# A minibinder against a Glycomyces HicB family antitoxin

The starting design is a 71-residue minibinder that lies along a strand of its target, a type II toxin-antitoxin system HicB family antitoxin from Glycomyces.

Target sequence: MRYKAIAEAAPEGGWVVAVPSLKGAVTQGEDRADAEFMARDLVATILDTPVESVEITLTEVGGGGVEAVVEAWHAKEWT

Starting design: PSELELTALVRVKGQRIFAKASYEEDEPGKVSIEISDKGRSVIVERREVMSDVYDVLKLAKEEVSEYLAAQ

Backbone model:
Amino acid sequence: MRYKAIAEAAPEGGWVVAVPSLKGAVTQGEDRADAEFMARDLVATILDTPVESVEITLTEVGGGGVEAVVEAWHAKEWT
Amino acid sequence: PSELELTALVRVKGQRIFAKASYEEDEPGKVSIEISDKGRSVIVERREVMSDVYDVLKLAKEEVSEYLAAQ
């Protein structure tokens, strides 16, 4: 199972990560590798599946990209 | 009524803990944080306005930190 994750630099340092295909799924990472690890763990736990079955494609986005995903989740366009 | 919900995986003191943050549509200053740890859940309610995902993650980490300190 392959999931797309987006990561943006957080104002306080590190990265904030969202998994757009999973409504509401967010996490953090200290660096890009950590962000990928946390996204994998997040997805595996939400889906109740072994972590080794999850592949993450992490894409770095500009500021506000994660917030745009959150807004989309809470707008009717996600349904 | 609609609810705004984020499922956050946060790390505090090296521990990865799930915190589900939800708002109620008709009370935007009311936030419910559900901390899930080893099959147990603790729900904490706060009166804070969440302006963005960073506010939610900050609150979630603060609540998880308090939870862990109480163990």

The binder's first strand pairs with the target through backbone hydrogen bonds, from T7 and L9 to target G24, V26 and T27. Its second strand sets R16 and F18 against the target helix spanning D34 to I46. Its first helix brings V53, Y54 and L57 to a surface that includes target E8, V16, Q28 and V70.

All structures and binding effects here come from computation rather than experiment. Each mutant is compared with its parent, the best design up to that point.

## The first strand and its surroundings

The first replacement is A8→W, at a binder alanine that only grazes target V26. The predicted effect is strongly negative. The tryptophan reaches target V26, T27 and Q28, but binder L6 loses its contacts with target G24, V26 and V70. The large ring probably finds room by displacing the neighbouring part of the strand.

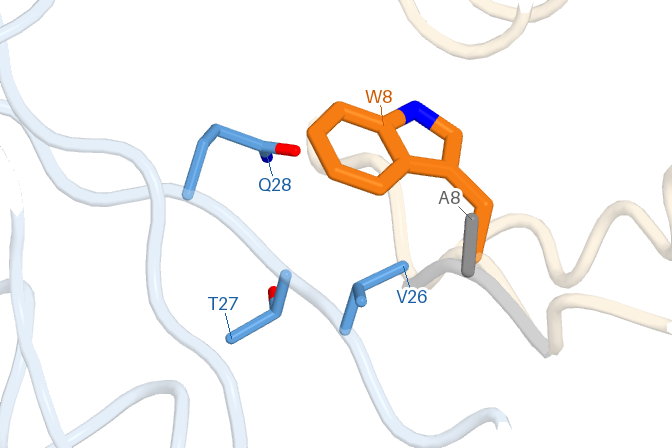
A8→W beside target V26, T27 and Q28, with the old side chain in gray, the new one in orange and target residues in blue. Throughout, dashed lines are the polar contacts of just the one model drawn; the description keeps to bonds found in a majority of the models.

The next mutant combines L4→Y and R16→F. In the parent, L4 rests on target H74, while R16 lies against target F37 and M38 and forms a salt bridge with D41. Together they have a strongly negative predicted effect. The mutant cannot be placed reliably on the target, so its contacts are unknown. Losing the salt bridge is a plausible cost, but neither replacement can be singled out.

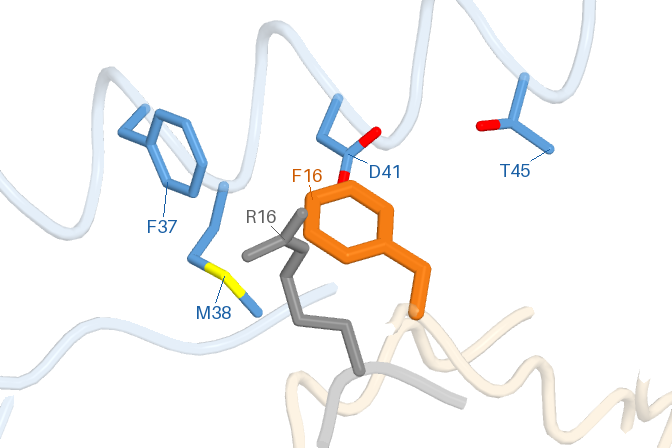
R16→F, with the mutant laid onto the parent's pose, near target F37, M38, D41 and T45.

T7→L changes a residue whose backbone is hydrogen-bonded to target G24 and V26. The predicted effect is positive, and this mutant becomes the parent. Leucine keeps those bonds and adds contact with target G24 and I46, while binder F18 shifts from target L42 to I46. The extra packing may contribute, though the gain could also come from removing threonine, which branches close to the backbone.

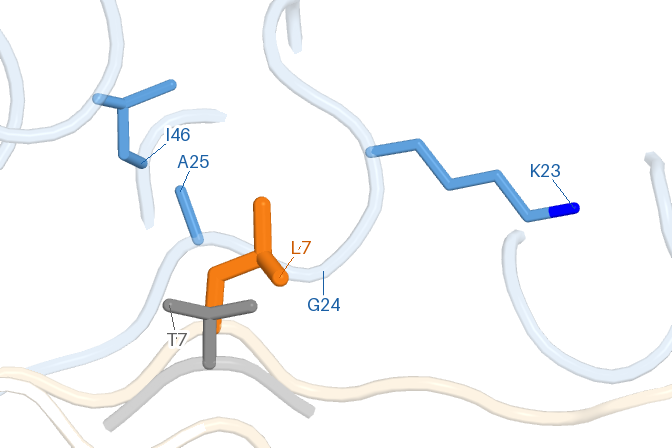
T7→L with target K23, G24, A25 and I46.

E5→D shortens an acidic side chain that just brushes target G24. The prediction is essentially unchanged, so E5 stays. Aspartate makes the same marginal contact, which suggests that the length of this side chain matters little.

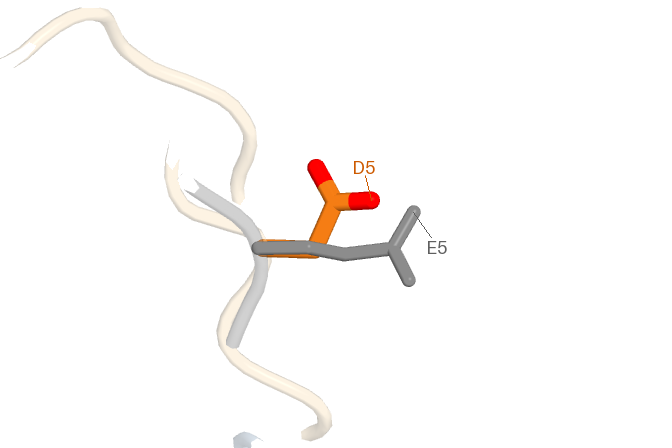
E5→D, with no target residue close enough to be drawn.

L4→M puts a longer, unbranched side chain where leucine leans on target H74. This has a positive predicted effect and is carried forward alongside L7. Methionine still meets target H74, the backbone of binder E5 gains a hydrogen bond to that histidine, and binder L6 recovers a contact with target V70 that was lost with T7→L. Methionine's flexibility may let this end of the strand settle against the target helix.

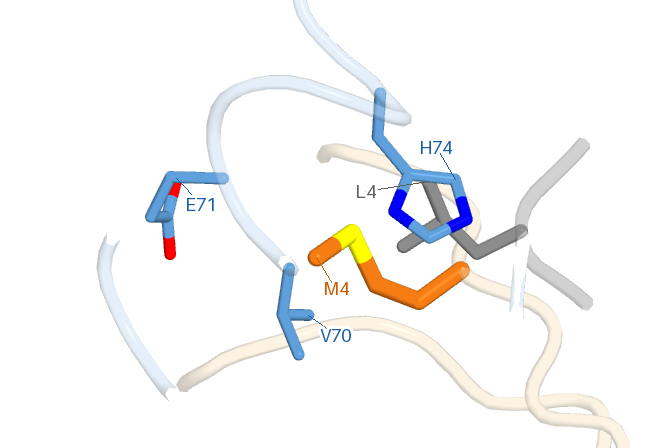
L4→M with target V70, E71 and H74.

L6→W enlarges a leucine nestled among target G24, V26, V70 and W73. The effect is predicted to be negative. Tryptophan retains only target V26 and V70, and the bond from binder E5 to target H74 disappears. Although the site is largely nonpolar, it seems to fit leucine's shape better than a broad, rigid ring.

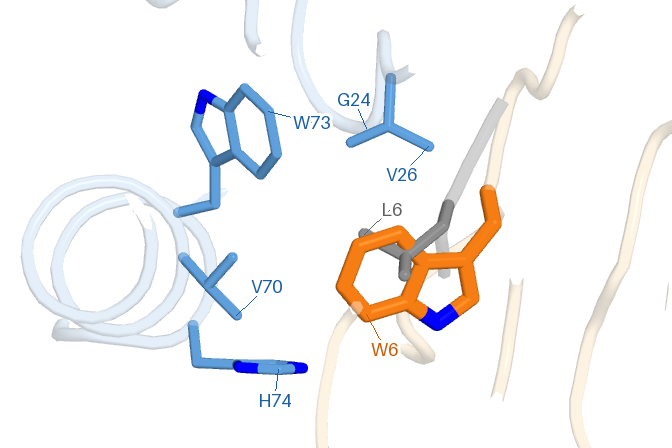
L6→W among target G24, V26, V70, W73 and H74.

In the loop before the strand, E3→L removes a charge from a residue in faint contact with target H74. The predicted effect is neutral, and the parent is kept. Leucine hardly engages the histidine either, so it probably buries little new surface.

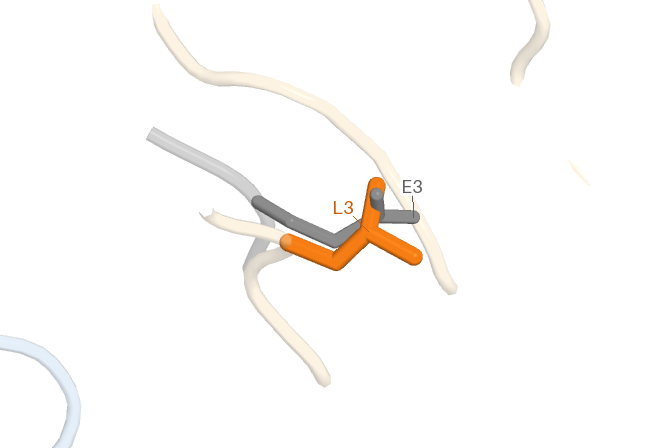
E3→L, with no target residue near enough to appear.

E5→Q and L6→R are made together. The parent's E5 bonds through its backbone to target H74, and L6 occupies the site formed by target G24, V26, V70 and W73. For this pair the predicted effect is strongly negative. R6 forms a hydrogen bond to target H74 but gives up all of leucine's packing, and Q5 only skims target G24, E77 and W78. A charged residue at a nonpolar site is a likely cause, although Q5 may share the responsibility.

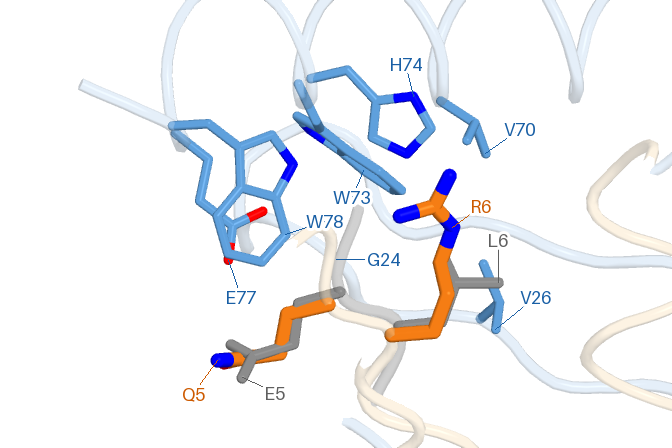
L6→R and E5→Q with target G24, V26, V70, W73, H74, E77 and W78.

## The patch around target I46

On the second strand, F18→Y adds a hydroxyl to the ring that covers target T45 and I46. Little changes in the prediction, and F18 remains. Tyrosine covers the same residues, so the ring appears to supply the contact with no help from the hydroxyl.

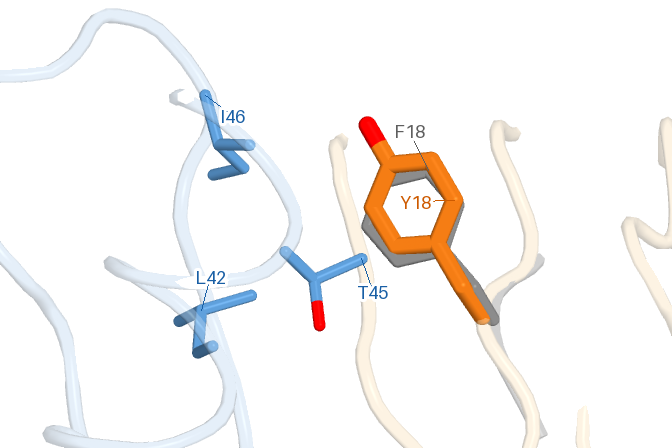
F18→Y beside target L42, T45 and I46.

L7→N puts a polar amide in place of the leucine that touches target G24 and I46 and pairs with the backbone of G24 and V26. The predicted effect is neutral, leaving L7 in the parent. Asparagine preserves the strand pairing and trades the packing for a hydrogen bond to the backbone of target K23. The two interactions may be of similar value, or both residues may benefit from lacking threonine's branching near the backbone.

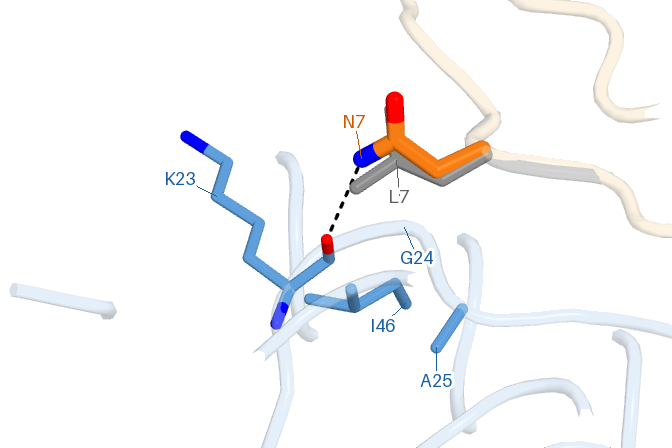
L7→N with target K23, G24, A25 and I46.

## The binder helix and the adjoining strands

V53→Y enlarges a helix residue that contacts target V70 and bonds through its backbone to target E67. The mutant is predicted to be about level with the parent and is not adopted. Tyrosine spreads over target V16, V66, E67 and V70 and hydrogen-bonds to target E8. However, binder Y54 loses its own bond to that glutamate and binder L6 loses target G24, so the gains and losses may cancel.

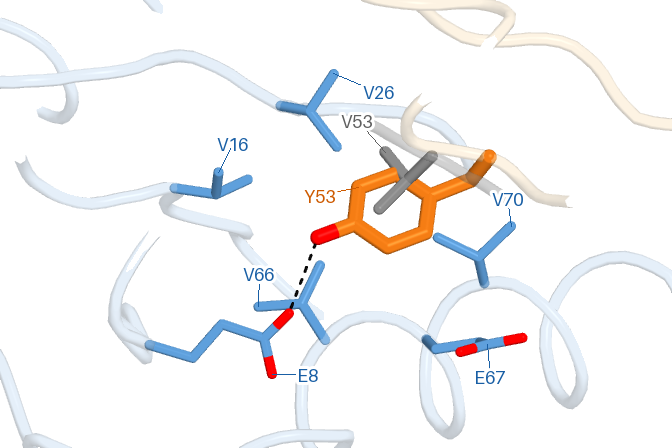
V53→Y among target E8, V16, V26, V66, E67 and V70.

Another mutant pairs L6→M, at the leucine held by target G24, V26, V70 and W73, with K61→E, at a lysine that scarcely reaches target Q28. The predicted effect is negative. M6 keeps only target V26 and V70, the bond from binder E5 to target H74 is lost, and E61 makes no lasting contact. The resemblance to L6→W suggests a poorer fit at position 6, but the charge reversal could also contribute.

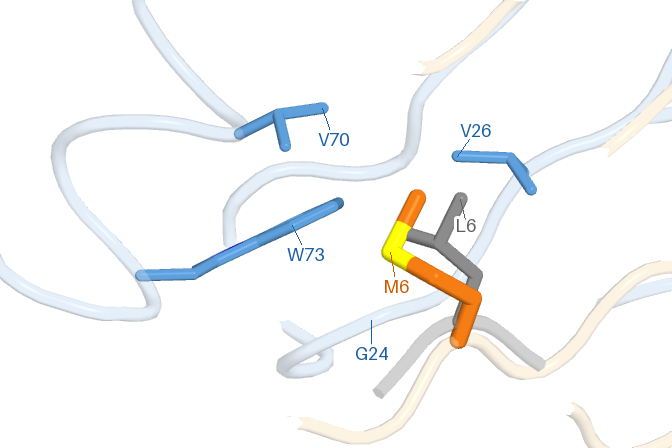
L6→M with target G24, V26, V70 and W73.

K58→L replaces a helix lysine that has no persistent contact with the target. No appreciable effect is predicted, and K58 is retained. Leucine finds no partner either, presumably because this position lies outside the packed interface.

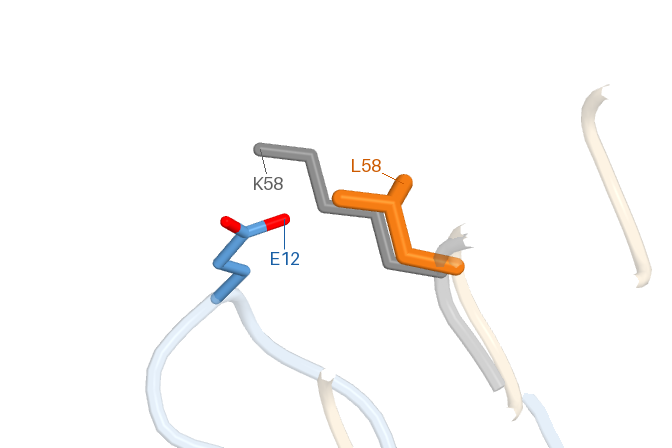
K58→L with target E12.

Y23→Q and D52→R together alter the rim of the interface, where binder Y23 lightly touches target V70 and binder D52 lightly touches target E67. Their combined predicted effect is negative. Q23 has no stable contact, and R52 only grazes target P11 and E67, forming no salt bridge. Binder V53 gains packing, while Y54 loses its hydrogen bond to target E8. These mixed changes do not clearly explain the result.

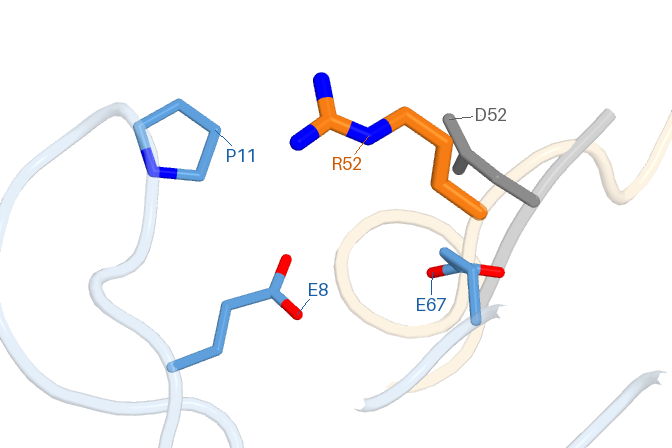
D52→R near target E8, P11 and E67.

Back on the first strand, L9→W replaces a leucine whose backbone bonds to target V26 and T27 and whose side chain fits against target M38, D41 and L42. Here the predicted effect is strongly negative. Tryptophan adds hydrogen bonds to target D41 and T45, but the backbone pairing with V26 breaks. Binder L6 also loses target V26 and V70, and binder E5 loses its bond to target H74. As with A8→W, the bulk seems to pry the strand out of position.

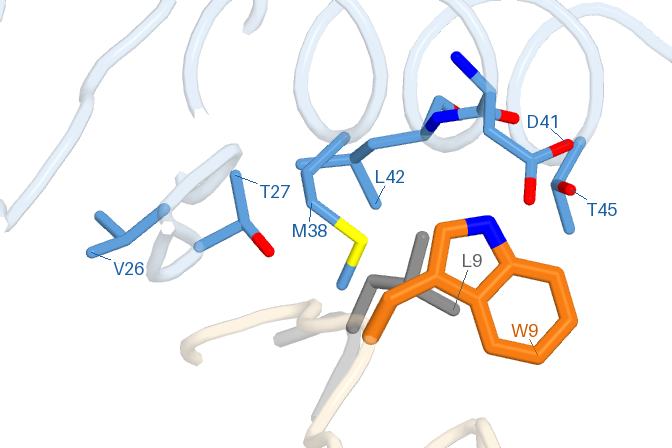
L9→W with target V26, T27, M38, D41, L42 and T45.

P1→S is combined with K61→R. The binder's terminal proline has no regular contact with the target, and the lysine comes just within reach of target Q28. The predicted effect is positive, and both replacements are kept. S1 remains unengaged, whereas R61 forms a hydrogen bond to target Q28. Arginine's longer reach is a plausible explanation, though neither replacement is tested alone.

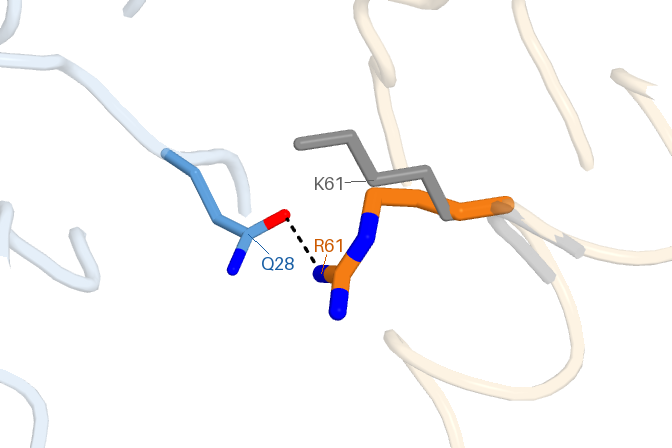
K61→R with target Q28.

## The whole interface

The best design carries P1→S, L4→M, T7→L and K61→R. Relative to the starting design the predicted effect is strongly positive, and the interface is modelled with confidence.

Final design: SSEMELLALVRVKGQRIFAKASYEEDEPGKVSIEISDKGRSVIVERREVMSDVYDVLKLAREEVSEYLAAQ

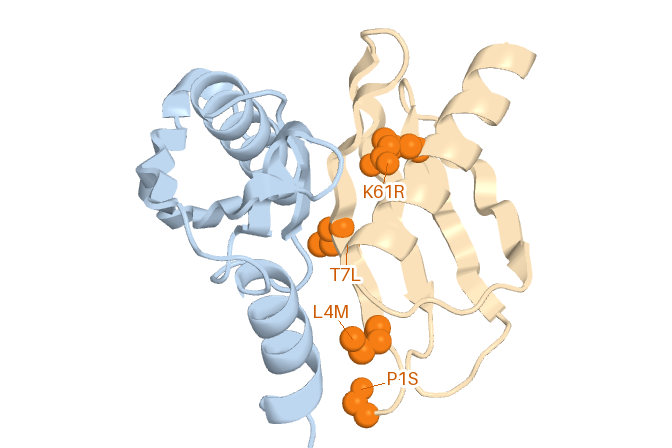
The final complex, with the target in pale blue, the binder in pale orange and the side chains that differ from the start as orange spheres.

The predictions favor a binder that keeps the backbone at positions 7 and 9 paired with target G24 and V26. Leucine is the best residue tried at positions 6 and 9, where it meets the target helices on either side. Position 7 accepts leucine or asparagine, and methionine is favored at position 4 beside target H74.

Around this strand, the favored design sets an aromatic ring at position 18, either phenylalanine or tyrosine, against target T45 and I46. Binder R11 forms salt bridges with target E30 and D34, and binder R16 with target D41. On the binder helix, V53, Y54 and L57 supply nonpolar contact, while Y54 and R61 hydrogen-bond to target E8 and Q28 respectively. The replacements tried alone at positions 3, 5 and 58 make little difference.

The predictions disfavor tryptophan at positions 6, 8 and 9. Less certainly, since these changes come in pairs, they also disfavor arginine or methionine at position 6 and the loss of R16. Above all, they argue against a larger side chain that gains its own contacts at the expense of the strand pairing or the fit of binder L6.